# A nanobody against a U-box domain-containing protein

Target, a U-box domain-containing protein from Pentapetalae (possibly a single domain of it): MERNRENLAREGAVGGLIGYLSTAEIHKRSLAPMAMSAIENLLSVATAKDAIINHPSGVKAIVKMVFRVSDHQGSESAVNSLLLICSDSKSAREKAIVDGVLTQLLLLLQSQCNGRIKTKARMLLKLLRSMWNE

Starting nanobody: QVQLVESGGALVQPGGSLRLSCAASGFTGSIKGARWYRQAPGKEREWVAGMLFPFLFTSYEDSVKGRFTISRDDARNTVYLQMNSLKPEDTAVYYCNVLGERSYWGQGTQVTVSS

This is the structural model for those sequences.
Amino acid sequence: MERNRENLAREGAVGGLIGYLSTAEIHKRSLAPMAMSAIENLLSVATAKDAIINHPSGVKAIVKMVFRVSDHQGSESAVNSLLLICSDSKSAREKAIVDGVLTQLLLLLQSQCNGRIKTKARMLLKLLRSMWNE
Amino acid sequence: QVQLVESGGALVQPGGSLRLSCAASGFTGSIKGARWYRQAPGKEREWVAGMLFPFLFTSYEDSVKGRFTISRDDARNTVYLQMNSLKPEDTAVYYCNVLGERSYWGQGTQVTVSS
């Protein structure tokens, strides 16, 4: 079975980006916002989206980027990414809740982030609430 | 380690009330949400009510709205389903589902609504 080499390269990038974001001290990773933006961009590609959702740490890494004590850089990319994958995947929705997305959204909504980010956070909360009822 | 024990199921006449309990023990982290499901004989399990933390959102399946109330007692680590105005079609085994670090299910409690 032959695969597109471009798709395989994107799958490798997914693993590296998730690995970079998978740390207890994410606020110390100076490139974390850039890595999160790269994850968001990759979600436009179906094979990369599937790789992110199915990665053992993929959803968790994104959830950790929703709220960081250091700053809110990358928060919008994280919320956008979750809006996309949680709308399409019941598995991703449950993983996000298990990984603490609701607590992260509470912290983000109580923070000094800009109103655009708060609006998106509320949209994600509404989506997760409506999908819990299934 | 983690156990969910449902209780409170009984035989009750139409129009009656029951309160189901789902006592959680052995949890090492916070509870993220809780749901009640029910399964009538010969039917698929269906969602009945849900509650999400920390926002305390509650929601209900249309046929139970206004009659059933999901609630929580943090001090006892217990989730409840208050069921009022019970009807024969509410007859089912009721299961609680609690989401903590992972999803946990109880073994069920039988509710029978019959004359």
């Amino acid at each position: 079975m032959e695969r597109n080499r471009e798709n395989l390269a994107r799958e490798g990038a997914v693993g590296g980006l998730i690995g970079y974001l998978s740390t207890a001290e994410i606020h110390k990773r100076s490139l974390a916002p850039m890595a999160m933006s790269a994850i968001e961009n990759l979600l436009s590609v179906a094979t990369a989206k599937d790789a992110i959702i199915n990665h053992p740490s993929g959803v968790k890494a994104i959830v950790k980027m929703v709220f960081r004590v250091s700053d809110h850089q990358g928060s919008e990319s994280a919320v956008n990414s979750l809006l996309l994958i949680c709308s399409d995947s019941k598995s991703a929705r449950e993983k996000a809740i298990v990984d603490g997305v609701l607590t992260q959204l509470l912290l983000l909504l109580q923070s000094q982030c800009n109103g655009r980010i708060k609006t998106k956070a509320r949209m994600l909360l509404k989506l997760l609430r409506s999908m819990w009822n299934e | 380690q983690v156990q969910l024990v449902e209780s409170g199921g009984a035989l009750v006449q139409p129009g009656g009330s029951l309160r189901l309990s789902c006592a959680a023990s052995g949890f090492t982290g916070s509870i993220k949400g809780a749901r009640w499901y029910r399964q009538a004989p010969g039917k698929e399990r269906e969602w009945v009510a849900g509650m999400l933390f920390p926002f305390l959102f509650t929601s209900y399946e249309d046929s139970v709205k206004g009659r059933f109330t999901i609630s929580r007692d943090d001090a006892r680590n217990t989730v409840y389903l208050q069921m009022n105005s019970l009807k024969p079609e509410d007859t089912a085994v009721y299961y609680c589902n609690v989401l903590g670090e992972r999803s946990y299910w109880g073994q069920g409690t039988q509710v029978t609504v019959s004359s």

The site lay on the helices near the target's C-terminus, where Ile97, Val98, Leu102, Leu106, Leu125 and Trp132 formed a hydrophobic surface alongside the polar Glu94, Arg129, Asn133 and Glu134. The binder's CDR2 covered the leucines, its CDR3 reached target Ile97 and Val98, and all three CDRs met target Trp132. Numbering is sequential along each chain and follows no antibody scheme.

All structures and binding effects described here were computed predictions, and none was measured. A script chose the swaps, and each design was built on and compared with the best one so far, called the working design.

## CDR1, CDR2 and the target's leucine patch

The Gly33Glu and Leu52Met variant was predicted to leave the binder far less able to bind the target. Binder Gly33 had only grazed target Trp132, while Leu52 had rested against target Leu102 and Trp132. The variant could not be placed reliably, so its contacts were unknown. A carboxylate beside the indole or a more flexible chain in place of leucine could each have been responsible, and neither swap was kept.

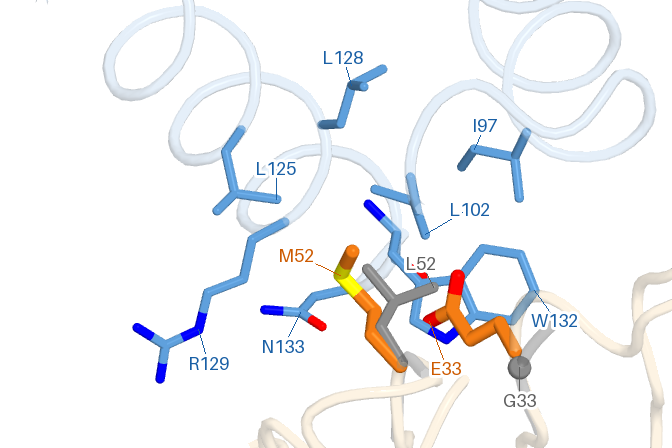
Gly33Glu and Leu52Met laid onto the earlier pose near target Leu102 and Trp132, with old side chains in gray, new ones in orange and target residues in blue. Each close-up shows one of several predicted models, with close polar atoms joined by dashes; the text follows the consensus of the predictions, so the two can differ.

Had Phe57Tyr been adopted at this point, the target was expected to be held much more weakly. Binder Phe57 had lain against target Leu125 and Arg129, and no dependable arrangement emerged with tyrosine. The added hydroxyl may have been hard to accommodate in this version of the loop, though there were no new contacts to confirm that. The starting nanobody remained the working design.

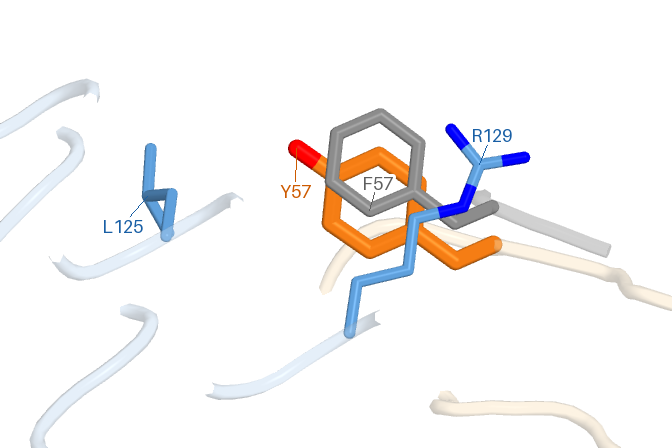
Phe57Tyr beside target Leu125 and Arg129.

Within the binder, Gly29Phe and Phe55Ile together increased predicted affinity for the target. Position 29 had no consistent target contact before or after. Binder Phe55 had touched target Leu102, Leu106 and Leu125, whereas Ile55 kept the first two and met Arg129 in place of the third. Binder Leu99 also reached target Glu94, while binder Arg35 came close to the like charge of target Lys90. A branched aliphatic chain may have fitted among the leucines better than a flat ring, but neither swap was tested alone. Both entered the working design.

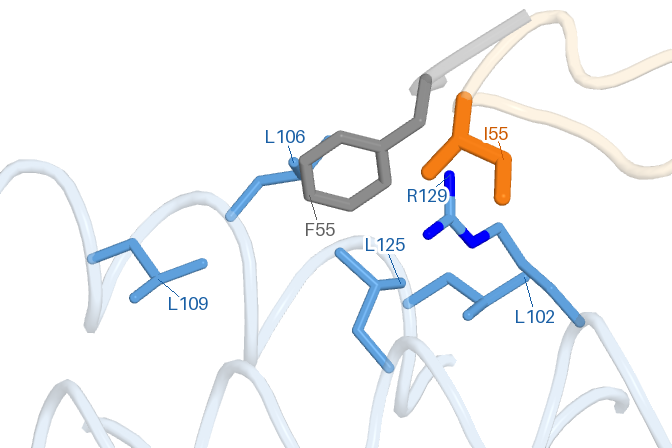
Phe55Ile among target Leu102, Leu106, Leu125 and Arg129.

Gly33His with Met51Val made modelled binding far weaker. Binder Gly33 had sat at the edge of target Trp132, and Met51 had made a backbone hydrogen bond to the same residue. No convincing complex was found for the variant. Histidine may have crowded the tryptophan, or the beta-branched valine may have shifted the backbone that bonded to it. The pair was dropped.

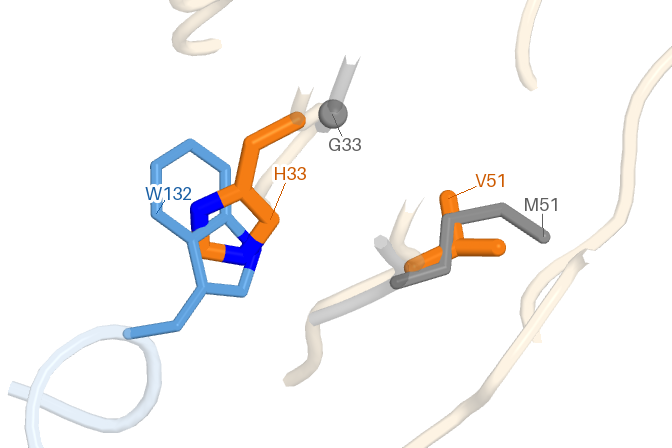
Gly33His and Met51Val overlaid on the earlier pose beside target Trp132.

One swap was made to the binder, Pro54Ala, and the computed outcome was an improvement. Alanine lay against target Leu102, as proline had. Elsewhere, binder Arg35 was no longer close to target Lys90, and contacts were lost between binder Trp47 and target Glu134 and between binder Leu52 and target Ile97. Removing the proline ring may have let CDR2 settle more comfortably, and less charge repulsion could also have helped. Ala54 was carried forward.

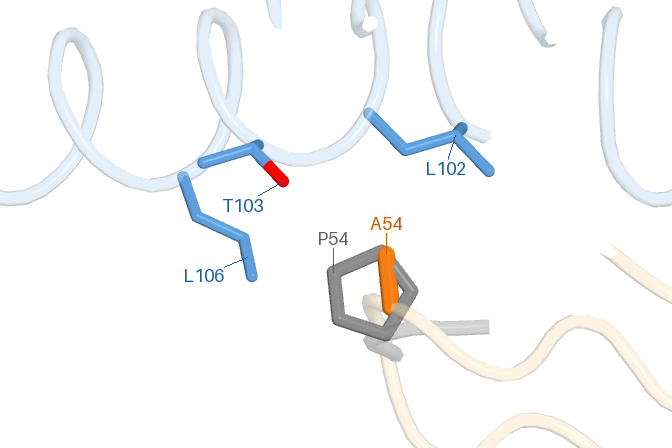
Pro54Ala near target Leu102, Thr103 and Leu106.

## Around target Trp132 and Val98

Taken as a pair, Ala54Arg and Leu99Met appeared in the prediction to disfavor binding strongly. Binder Ala54 had touched target Leu102, and Leu99 had nestled among target Glu94, Ile97, Val98 and Trp132. The variant had no trustworthy placement and was set aside. A long, charged arginine was plausibly a poor neighbor for a leucine, while methionine kept the hydrophobic character of position 99 but lost its branched shape.

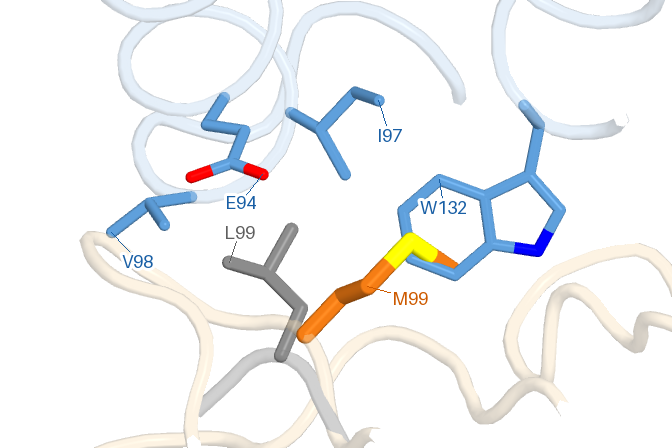
Leu99Met on the earlier pose, with target Glu94, Ile97, Val98 and Trp132.

The Lys32Ile and Ala34Leu variant was predicted to be much less able to bind. Binder Lys32 had leaned on target Val98, and Ala34 had formed a backbone hydrogen bond to target Trp132. The new contacts could not be established. Leucine can make the same backbone bond as alanine, but its bulk may have displaced that stretch of chain, and the loss of lysine could also have mattered. The working design was unchanged.

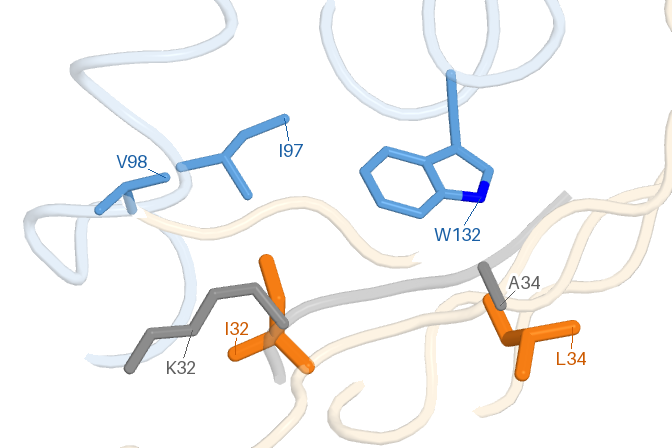
Lys32Ile and Ala34Leu near target Ile97, Val98 and Trp132.

With Gly33Arg and Leu52Asp adopted, the target would have been held far more weakly, according to the prediction. Binder Leu52 had been in contact with target Leu102, Arg129 and Trp132, with Gly33 just brushing the tryptophan. No clear binding mode remained. Aspartate would have put a charge where nonpolar surfaces met, and arginine would have needed much more room than glycine. Either could explain the result, and both were discarded.

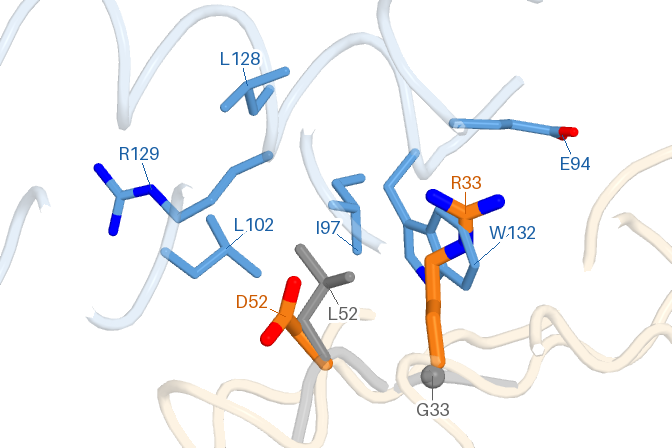
Gly33Arg and Leu52Asp superimposed on the earlier pose near target Leu102, Arg129 and Trp132.

In CDR3, Leu99Phe and Glu101Lys sharply decreased the binder's computed affinity. Binder Leu99 had fitted against target Glu94, Ile97, Val98 and Trp132, whereas Glu101 had scarcely reached target Val98. The variant's position on the target was uncertain. A rigid ring may have been too large for the leucine's space, although an effect of the charge reversal could not be excluded. Neither swap was retained.

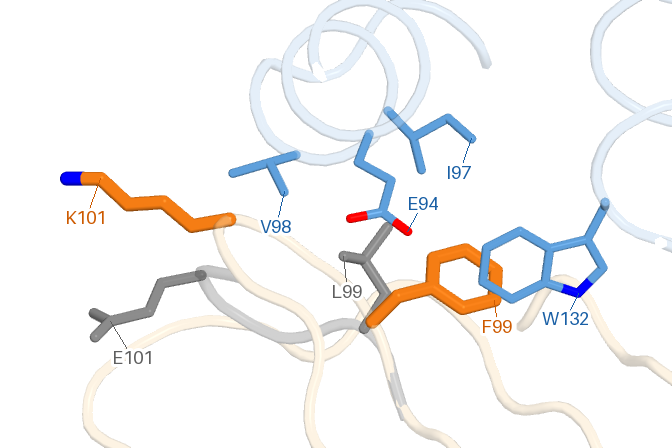
Leu99Phe and Glu101Lys laid over the earlier pose beside target Ile97, Val98 and Trp132.

Leu52Tyr with Ala54Tyr made predicted binding much weaker. Both original binder residues had touched target Leu102, and Leu52 had also met target Arg129 and Trp132. The variant gave no credible complex and was not kept. Two large phenol rings may have overfilled a surface that smaller side chains had already covered.

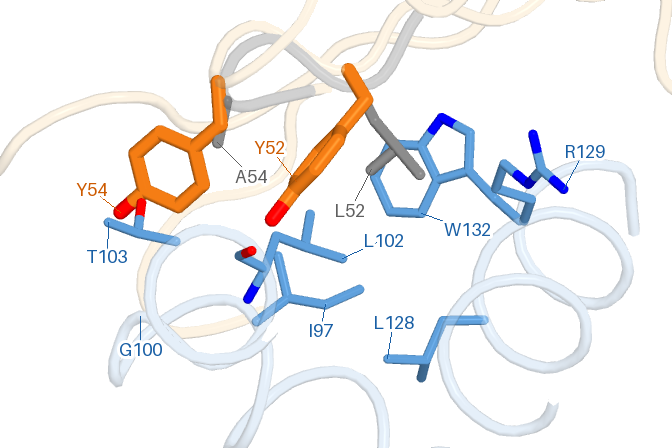
Leu52Tyr and Ala54Tyr on the earlier pose, with target Leu102, Arg129 and Trp132.

## The polar edges and the hydrophobic center

Two swaps were made to the binder, Phe57Gln and Ser103Arg, and the modelled outcome was a decline. Gln57 kept the phenylalanine's contact with target Arg129 and added a hydrogen bond to it. Arg103 formed a salt bridge with target Glu94, which serine had hardly touched. However, Glu94 lost both its salt bridge with binder Arg35 and its contact with binder Leu99. The new arginine may therefore have merely displaced an existing partner, and giving up the aromatic ring may have carried its own cost. The working design stayed as it was.

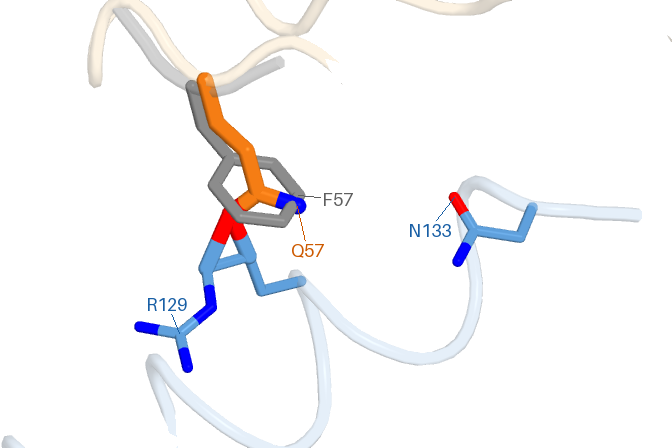
Phe57Gln beside target Arg129 and Asn133.

Taken together, Leu99Gln and Ser103Pro appeared to disfavor predicted binding heavily. Binder Leu99 had sat in the largely nonpolar space by target Ile97, Val98 and Trp132, and Ser103 had skimmed target Glu94. The variant could not be positioned with confidence. Burying an amide without hydrogen-bond partners is costly, and proline may also have distorted CDR3. Both swaps were dropped.

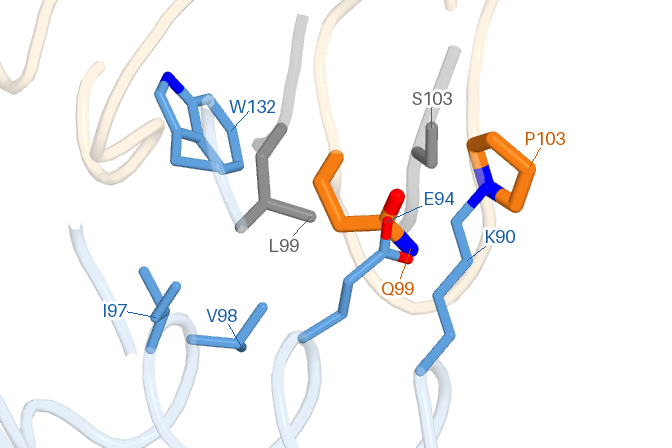
Leu99Gln and Ser103Pro overlaid on the earlier pose near target Glu94, Ile97, Val98 and Trp132.

The Leu52Tyr variant was expected to leave the binder far less able to bind. Leucine's contacts with target Leu102, Arg129 and Trp132 gave way to an unresolved interface. This design showed that tyrosine at binder position 52 was enough for a large predicted loss without Ala54Tyr, probably because the space suited a smaller aliphatic chain. Leu52 stayed.

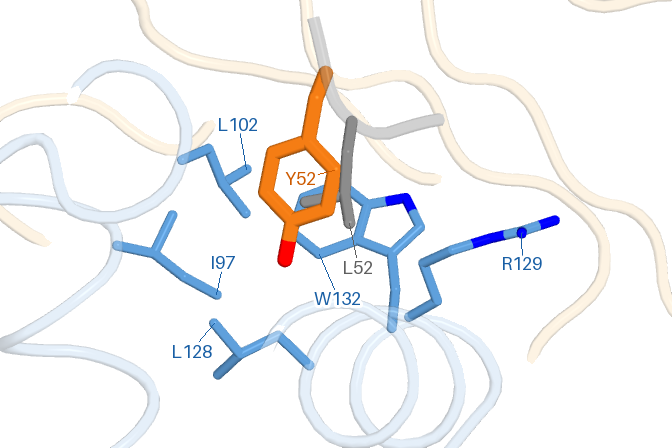
Leu52Tyr among target Ile97, Leu102, Leu128, Arg129 and Trp132.

Had Leu99Glu and Gly100Arg been adopted, the predicted hold on the target would have been much weaker. Binder Leu99 had contacted target Glu94, Ile97, Val98 and Trp132, and Gly100 had lightly touched Val98. No reliable geometry was obtained. Glutamate would have faced both hydrophobic neighbors and another acid, while replacing glycine may have restricted the loop. The pair was not carried forward.

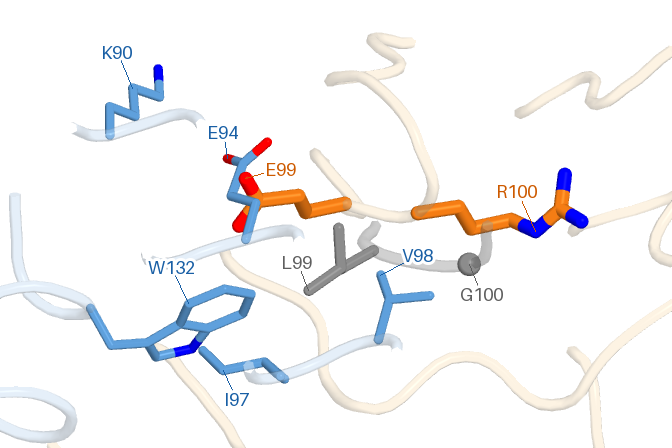
Leu99Glu and Gly100Arg placed on the earlier pose beside target Glu94, Ile97, Val98 and Trp132.

Within CDR2, Phe53Tyr and Phe57Tyr increased the binder's predicted affinity. Position 53 made no lasting target contact with either ring. Tyr57 stayed against target Arg129 and gained a hydrogen bond to target Asn133. Binder Trp47 regained target Glu134, while binder Arg35 lost a hydrogen bond to the backbone of target Trp132. Both swaps joined the working design.

Phe57Tyr alone had fared very poorly in the starting nanobody, so its effect evidently depended on context. The intervening swaps at binder positions 54 and 55 may have positioned the ring so that its hydroxyl found a partner, or Tyr53 may have helped indirectly.

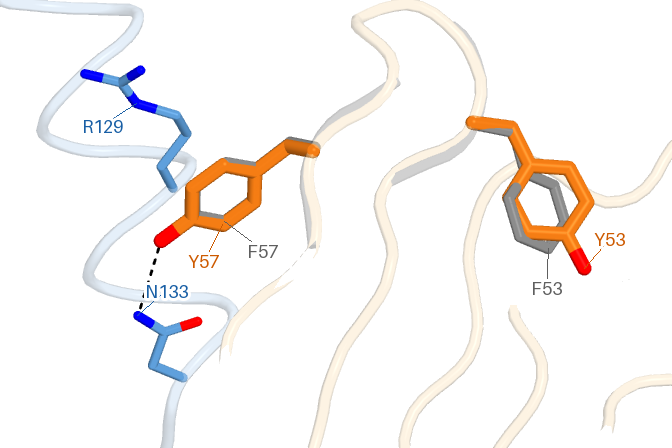
Phe53Tyr and Phe57Tyr with target Arg129 and Asn133.

Leu99Asp made computed binding far weaker. Binder Leu99 had been lodged against target Ile97, Val98 and Trp132, and the variant had no well-defined fit. The short, charged aspartate probably lost that hydrophobic contact and was costly to strip of water. Leucine was retained.

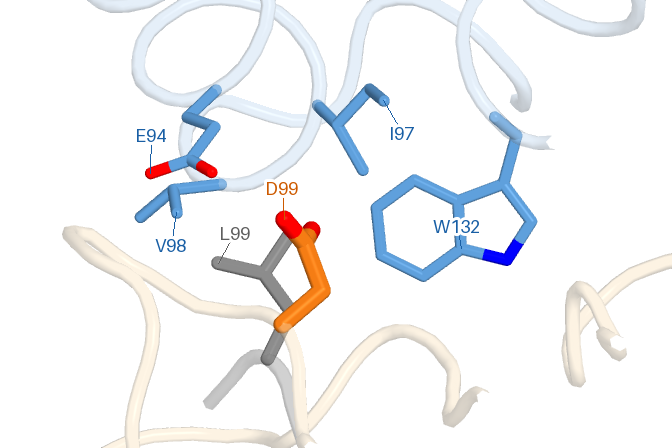
Leu99Asp near target Glu94, Ile97, Val98 and Trp132.

## The whole interface

The best design overall carried Gly29Phe, Phe53Tyr, Pro54Ala, Phe55Ile and Phe57Tyr. It was predicted to bind far better than the starting nanobody, and its interface was modelled with confidence.

Final nanobody: QVQLVESGGALVQPGGSLRLSCAASGFTFSIKGARWYRQAPGKEREWVAGMLYAILYTSYEDSVKGRFTISRDDARNTVYLQMNSLKPEDTAVYYCNVLGERSYWGQGTQVTVSS

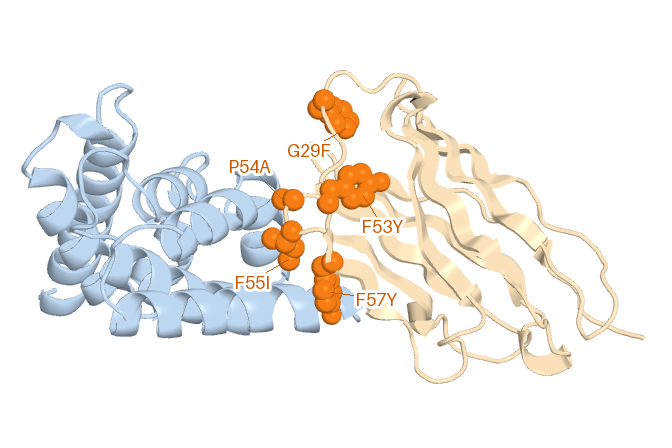
The final complex, with the target in pale blue, the binder in pale orange and the side chains that differ from the start as orange spheres.

The predictions favored a hydrophobic center made of modestly sized aliphatic side chains. Binder Leu52 sat against target Leu102 and Trp132, and binder Leu99 against target Ile97, Val98 and Trp132. Alanine was preferred to proline at binder position 54, and Ile55, which arrived as half of a pair, covered target Leu102, Leu106 and Leu125.

Around that center, the favored design kept backbone hydrogen bonds from binder Ala34 and Met51 to target Trp132, a salt bridge from binder Arg35 to target Glu94, and binder Lys32 against target Val98. Binder Tyr57 and Ser59 hydrogen-bonded to target Asn133, although the tyrosine was favored only alongside the other swaps. Framework Tyr37 and Trp47 met target Glu134.

The predictions argued most directly against tyrosine at binder position 52 and aspartate at 99, and every other design that replaced either leucine also fared far worse. On the less direct evidence of paired swaps, they favored keeping binder positions 33, 34 and 54 small and avoiding a second arginine that competed with Arg35 for target Glu94.